Side-chain variants of a minibinder designed against lysozyme

The lysozyme surface covered by this binder combines strands bearing acidic and aromatic side chains and a lysine with loops that present tryptophans, a phenylalanine and several polar groups. The binder has 72 residues and meets this surface mainly through its first and third helices. All structures and outcomes described here are computed predictions, and none is an experimental measurement.

Target sequence: MKGISLLALPGLAYAAVQGFDISNWQPTVDYKGAYASGARFVMIKATEGTSFIDPLFNTHYPGATSAGLIRGGYHFAHPDSSSGSAQAKYFLAHGGGWSGDGITLPGMLDLEAGCYGLSATAMVSWISDFGETYKSATGRYPMIYTTTSWWQECTGNNDGFGEYPLVLARWASTPGTLPASWDYYSFWQNSDSYAYGGDSQLWNGSEERLRIFASG

Starting binder sequence: QINIDTKGLSIRAKKHILTYHFVKWAHENGETDPVKAFEIFVAKVAENINDPETLKMLEKNYEEFEEVLKLL

The two are predicted to dock like this:
Amino acid sequence: MKGISLLALPGLAYAAVQGFDISNWQPTVDYKGAYASGARFVMIKATEGTSFIDPLFNTHYPGATSAGLIRGGYHFAHPDSSSGSAQAKYFLAHGGGWSGDGITLPGMLDLEAGCYGLSATAMVSWISDFGETYKSATGRYPMIYTTTSWWQECTGNNDGFGEYPLVLARWASTPGTLPASWDYYSFWQNSDSYAYGGDSQLWNGSEERLRIFASG
Amino acid sequence: QINIDTKGLSIRAKKHILTYHFVKWAHENGETDPVKAFEIFVAKVAENINDPETLKMLEKNYEEFEEVLKLL
Repeated sequence: MKGISLLALPGLAYAAVQGFDISNWQPTVDYKGAYASGARFVMIKATEGTSFIDPLFNTHYPGATSAGLIRGGYHFAHPDSSSGSAQAKYFLAHGGGWSGDGITLPGMLDLEAGCYGLSATAMVSWISDFGETYKSATGRYPMIYTTTSWWQECTGNNDGFGEYPLVLARWASTPGTLPASWDYYSFWQNSDSYAYGGDSQLWNGSEERLRIFASG
Repeated sequence: QINIDTKGLSIRAKKHILTYHFVKWAHENGETDPVKAFEIFVAKVAENINDPETLKMLEKNYEEFEEVLKLL
């Protein structure tokens, strides 16, 4: 916003809800301070590949819960090291699950850092394998985290993932062009420098809509 | 040995990727002292990675990495 508070503009229908994402790279977090500042959700690194469990997941997740934040886990994908199913199972085993309790976000599949030598066809199959395994276990698709350029390059700009909520990564003043599959984003990671640590994210809607989203 | 593609990645992405590969490497090599293991790992990365930006980031942020590794 151009220095105008959303609360100061009568009839403004646009809503965005502040949140963030964190990992072991944020050794301490003032969860209550973030909440008091306006944050309502946090995505917390749980796993990477099939050989890494984030050592602070079990600190951050209860801390976020106690502060009243809606929270969920995220998984950093290594599509070349093991199957999507194997990584989904690893994620689920280490805090990445979802339930309709109204305070848990679906797990976020973090797709970044190149294509790992996979063809677009192989990458699409990998993502589908992860997503179907996760959905089979939880009843809900994971969220997909990607930049537009990563999706274009690594999946051939595939248009078959519209049932997965999008977490768009673009560190800029606007979300820009969306990847194929999506006409809108659910979350936008708009900065890597949130005041309370980690990356800033914005939910694309009202707080009431966010709570409905978390509930399934 | 250690073949990590870090070129063009954000500092955020580099932190995740390098930590992942370190933990995997340390497990595979049976090293029990994480600070000593990290010193060896960084030396191996310096020998095998053609990415001066990543090497500079490791040098500049070495102490931050050590603090994170104490959690592992």

Each variant is compared with its parent, the best design up to that point, and a change is carried forward only when it improves on that parent. Changes always refer to binder positions.

The interaction made by the P52E variant is predicted to keep about the strength of the parent's. Position 52 lies in helix 3, where neither proline nor glutamate makes a lasting contact with the target. Elsewhere, binder Leu72 loses its contact with target Phe52 at no evident cost.

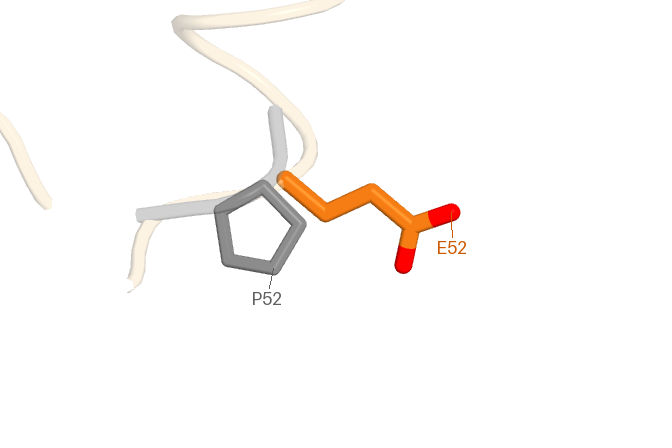
The P52E site, with no target residue near enough to draw; close-ups show the old side chain in gray, the new one in orange and target residues in blue. These views use one predicted model apiece and draw its polar contacts as dashes; the text follows the consensus of the predictions, so the two can differ.

In the prediction, the S10M variant looks like a far worse binder than the parent. Binder Ser10, in the loop before helix 1, rests against target Trp171, whereas the methionine variant cannot be placed reliably on the target. The space beside the indole ring may be too tight for a long side chain.

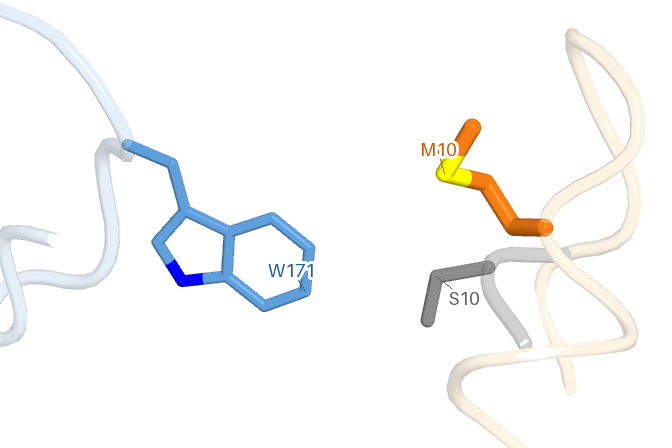
S10M, overlaid on the parent's pose, beside target Trp171.

Predicted binding to the target under Y20L is severely impaired. Binder Tyr20, in helix 1, lies against target Glu48 and His78, and with leucine no dependable bound arrangement emerges. Leucine is hydrophobic but lacks the flat ring, reach and hydroxyl that probably suit these polar neighbors.

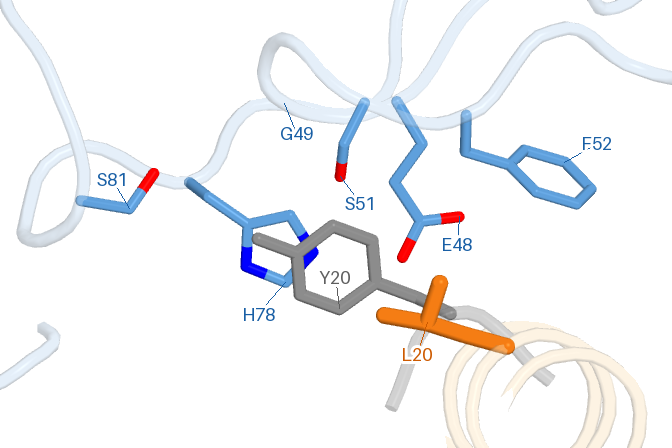
Y20L with target residues including Glu48, Phe52 and His78.

With V68Y present, the binder's hold on the target is expected to loosen. Binder Val68 in helix 3 touches target Trp25, while tyrosine instead hydrogen-bonds to target Asn24 and lies against Asn24 and Pro55. Binder Thr19 gains a hydrogen bond to target Trp25, and binder Leu72 leaves target Phe52. The new contacts may not repay the cost of accommodating a large ring.

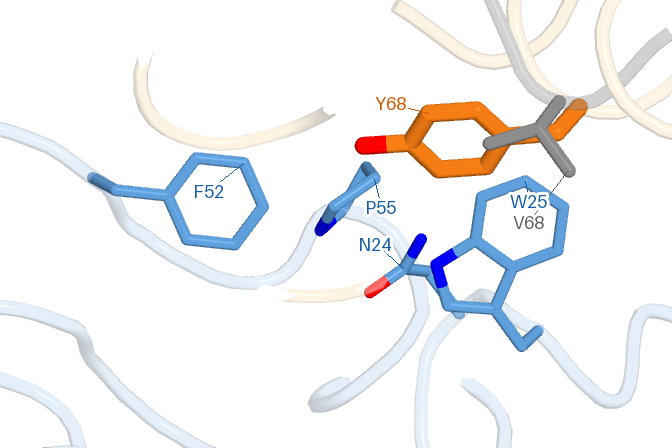
V68Y with target Asn24, Trp25, Phe52 and Pro55.

The modelled interaction of the R12Y variant loses much of the parent's strength. Binder Arg12, in helix 1, forms salt bridges with target Asp21, Asp110, Glu112 and Asp199 and leans on Trp171. The tyrosine variant has no well-defined placement, plausibly because a rigid, neutral ring cannot balance this concentration of negative charge.

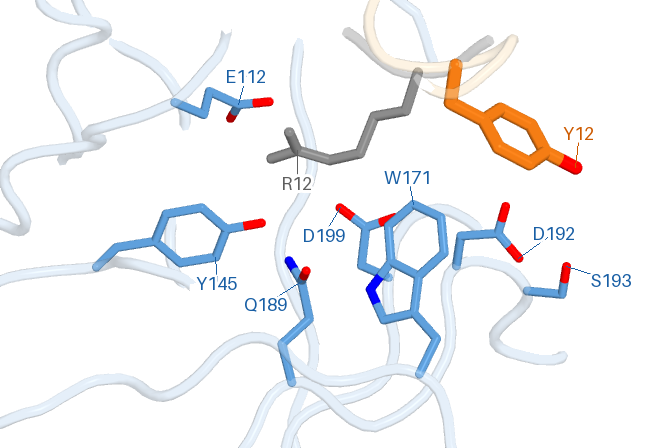
R12Y, overlaid on the parent's pose, among target residues including Glu112, Trp171 and Asp199.

The Y20H variant is computed to be a far worse binder than the parent. The contacts of binder Tyr20 with target Glu48 and His78 give way to an uncertain complex. Since histidine fares as poorly as leucine, neither a smaller aromatic ring nor hydrophobicity alone appears sufficient here.

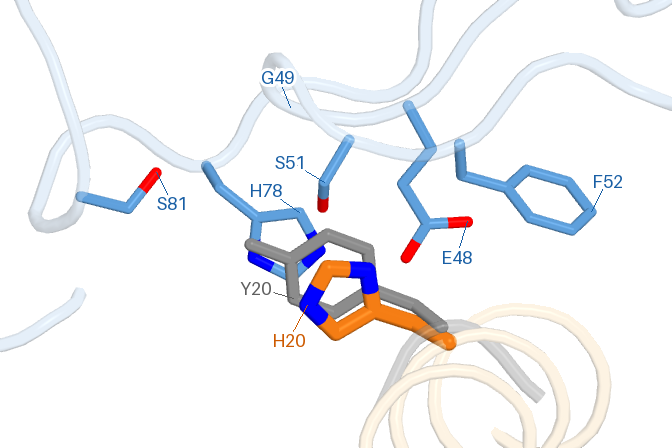
Y20H near target Glu48, Ser51, Phe52 and His78.

Binding under S10F is predicted to be greatly impaired. Where the binder's serine sits against target Trp171, phenylalanine yields no trustworthy complex. A flexible chain and a rigid ring thus give the same result in this loop, which suggests a limit on size or a need for serine's local geometry.

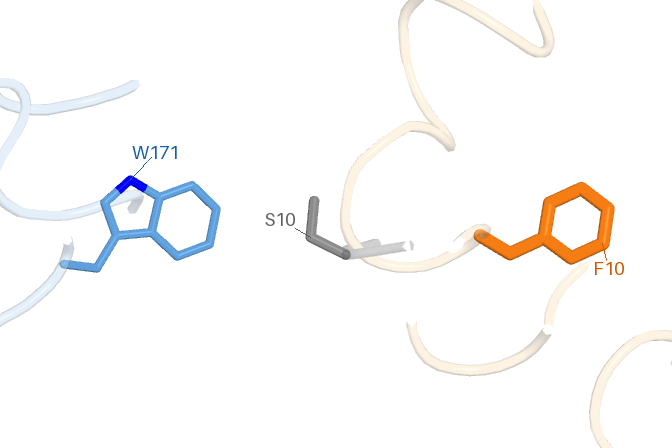
S10F, overlaid on the parent's pose, next to target Trp171.

Once H16I is introduced, the binder's predicted hold loosens sharply. Binder His16, in helix 1, hydrogen-bonds to target Lys45 and nestles against Lys45 and Phe76. The isoleucine variant cannot be positioned with confidence. Its branched side chain offers neither a hydrogen-bond acceptor nor a flat face, and either loss could matter.

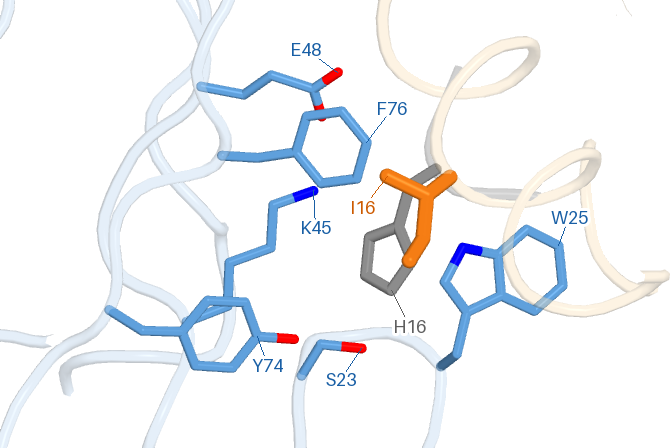
H16I, overlaid on the parent's pose, with target residues including Lys45, Tyr74 and Phe76.

The interaction made by the L9T variant retains roughly the parent's computed strength. Both leucine and threonine at this loop position touch target Ala113, although binder Ile17 loses its own contact with that alanine. A large hydrophobic side chain seems unnecessary at position 9. The starting design remains the parent.

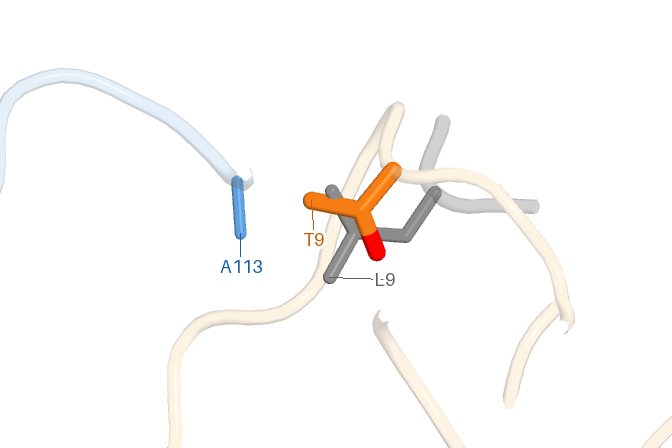
L9T beside target Ala113.

As modelled, the Q1M variant looks like a better binder than the parent. Neither glutamine nor methionine at the binder's N terminus engages the target steadily. Elsewhere, target Trp25 gains a hydrogen bond from binder Thr19 and a contact with binder Asn61, while binder Val68, Leu71 and Leu72 lose contacts with target Trp25, Leu56 and Pro55, respectively. These mixed shifts do not clearly explain the gain. Q1M is carried forward.

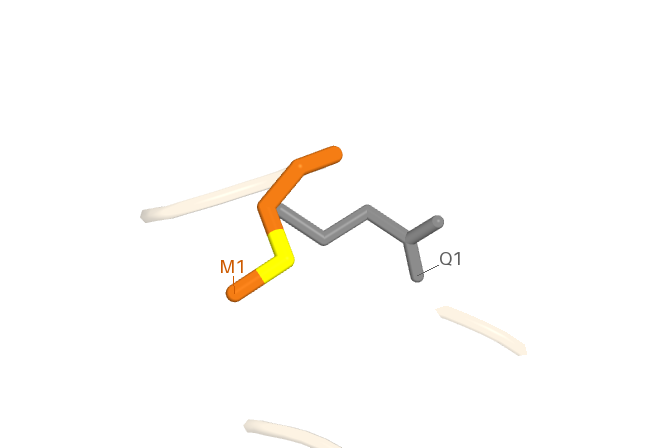
The Q1M site, with no target residue near enough to draw.

Predicted binding under E64H is greatly improved. Binder Glu64 in helix 3 touches only target Trp25; histidine keeps that contact and also rests against target Asn24 and hydrogen-bonds to it. Binder His16, Val68 and Leu72 gain contacts with target Tyr74, Asn24 and Pro55, respectively. An imidazole may suit this loop because it offers both a polar partner for the amide and a flat surface for the indole. Q1M/E64H becomes the parent.

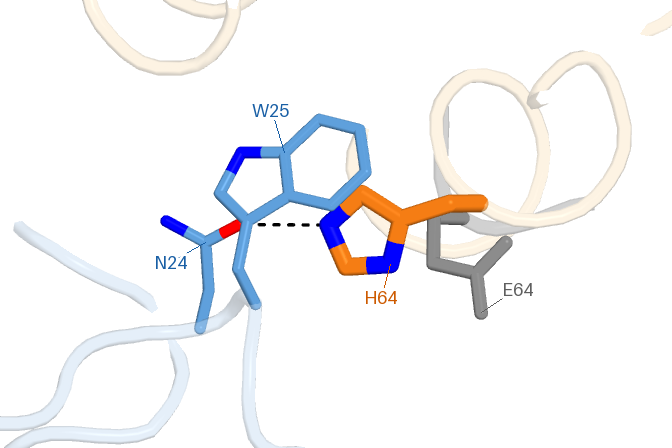
E64H with target Asn24 and Trp25.

With T19I present, the binder's hold is expected to stay about the same. Binder Thr19, in helix 1, hydrogen-bonds to target Trp25 and touches Phe52. Isoleucine gives up the bond but lies against both aromatic residues, and binder His64 gains a hydrogen bond to the backbone of target Asn24. The exchanges appear to balance, and the parent keeps threonine.

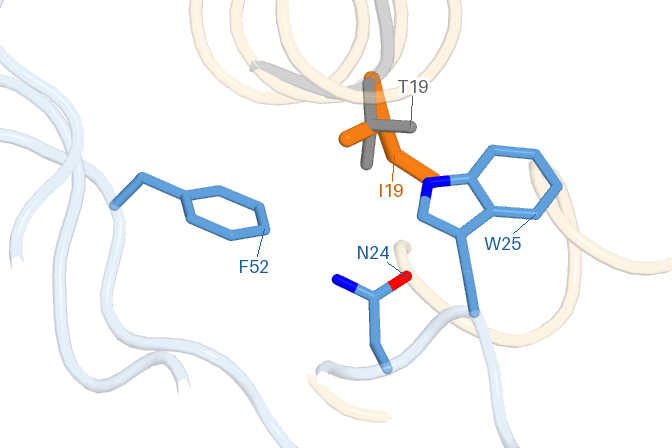
T19I with target Asn24, Trp25 and Phe52.

The interaction made by the A13L variant is predicted to be far weaker than the parent's. Binder Ala13, in helix 1, only grazes target Glu112 and Ala113, and the leucine variant finds no reliable fit. The added bulk probably keeps the helix from seating, so a residue with little contact can still matter by being small.

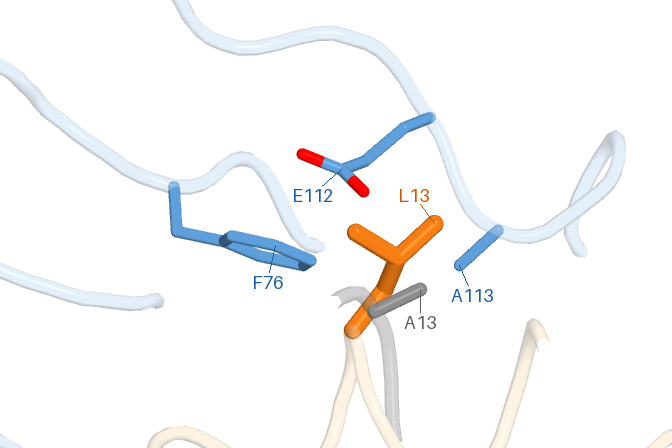
A13L, overlaid on the parent's pose, with target Phe76, Glu112 and Ala113.

In the prediction, the F65Y variant looks like neither a better nor a worse binder than the parent. Either ring at this helix 3 position lies against target Trp25, which probably explains the tolerance. Binder Arg12 gains hydrogen bonds to target Tyr74 and Tyr145, and binder Ala13 settles against target Ala113, without evident benefit.

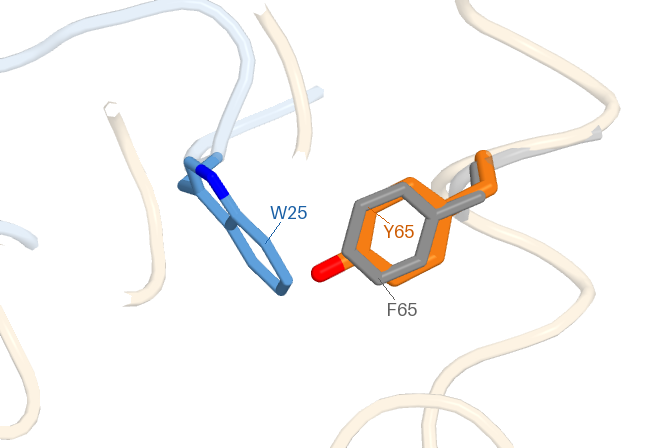
F65Y beside target Trp25.

Computed binding under T19E is essentially preserved. Glutamate keeps threonine's hydrogen bond to target Trp25 and its contact with Phe52, and adds packing against Trp25, a hydrogen bond to Asn24 and a salt bridge with Lys45. However, the hydrogen bonds from the binder's Lys15 backbone to target Trp25 and from binder His64 to target Asn24 disappear, and binder His16 leaves target Tyr74. These losses, perhaps with the cost of partly burying a charge, may cancel the gains.

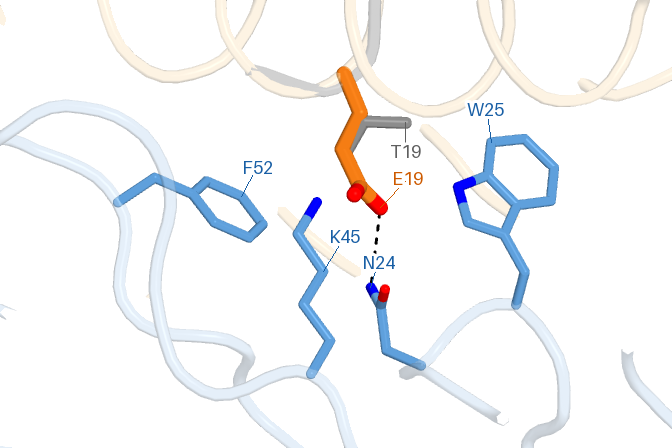
T19E with target Asn24, Trp25, Lys45 and Phe52.

When R12K is present, the modelled hold on the target remains much as it was. Of the salt bridges made by binder Arg12, lysine keeps only that with target Asp199. It also leaves target Trp171, instead touching Asp192 and hydrogen-bonding to its backbone. Set beside R12Y, this suggests that positive charge matters more than the exact network of contacts. Arginine is retained.

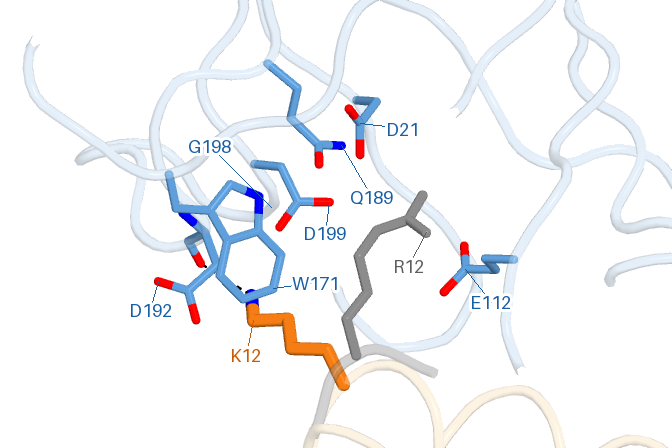
R12K among target residues including Asp21, Glu112, Trp171, Asp192 and Asp199.

The predicted interaction of the K15I variant loses a great deal of strength against the parent. Binder Lys15, in helix 1, lies along target Trp25 and hydrogen-bonds to it through its own backbone. With isoleucine, the binder's position becomes uncertain. A short, beta-branched side chain may fail to follow the indole surface as lysine can, and may also disturb the backbone bond.

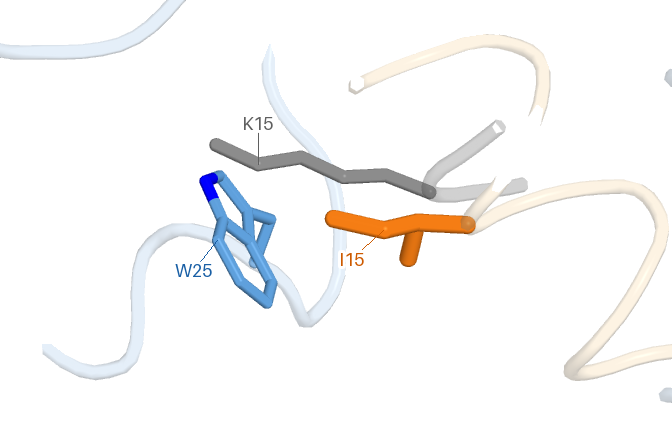
K15I beside target Trp25.

The V68M variant is predicted to bind neither better nor worse than the parent. Binder Val68 touches target Asn24 in this parent, and methionine additionally reaches Pro55, while binder Val23 loses its contact with target Phe52. A flexible chain may fit here more easily than tyrosine's ring, although those variants have different parents. Valine stays.

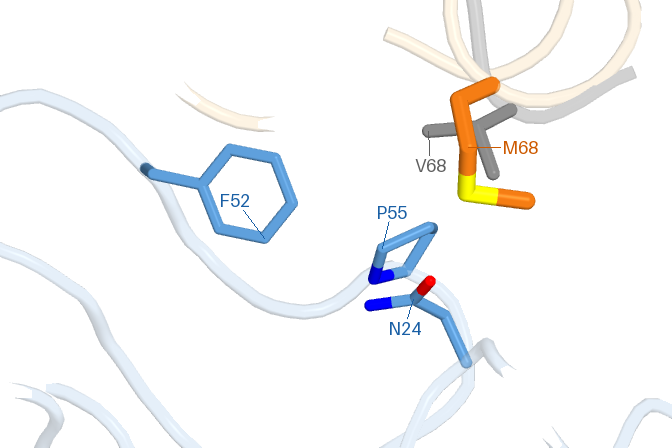
V68M with target Asn24, Phe52 and Pro55.

The best design overall is Q1M/E64H, which has a confidently modelled interface and is predicted to bind far better than the starting design.

Final binder sequence: MINIDTKGLSIRAKKHILTYHFVKWAHENGETDPVKAFEIFVAKVAENINDPETLKMLEKNYEHFEEVLKLL

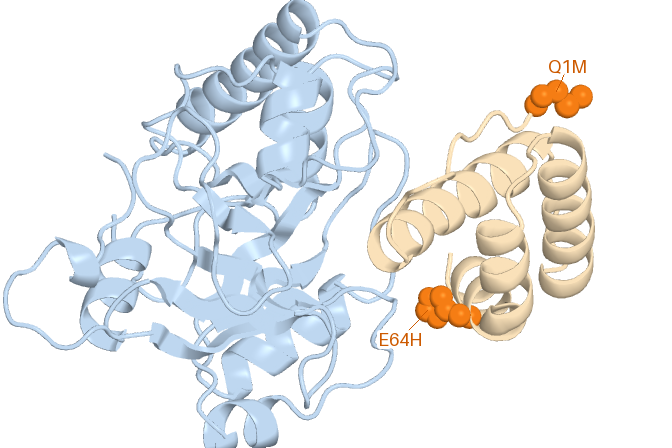
The whole final complex, with the target in pale blue, the binder in pale orange and the side chains changed by Q1M/E64H as orange spheres.

The predictions favor a binder anchored through helix 1. Position 12 calls for a positive side chain, arginine or lysine, facing the target's acidic cluster. Binder Lys15 is favored along target Trp25, binder His16 against target Lys45 and Phe76, and binder Tyr20 against target Glu48 and His78, though few alternatives are sampled at each. Small residues, serine and alanine, are preferred at binder positions 10 and 13. In helix 3, histidine at position 64 gives the largest predicted gain, apparently by engaging target Asn24 together with Trp25. Methionine at position 1 is also favored, for reasons the contacts leave open.

There is more latitude at binder positions 9, 19 and 52, while position 65 accepts phenylalanine or tyrosine and position 68 valine or methionine; extra contacts at these sites do not in themselves improve predicted binding. The predictions argue against bulk at positions 10 and 13, a neutral ring at 12, isoleucine at 15 or 16, smaller substitutes for tyrosine at 20, and tyrosine at 68.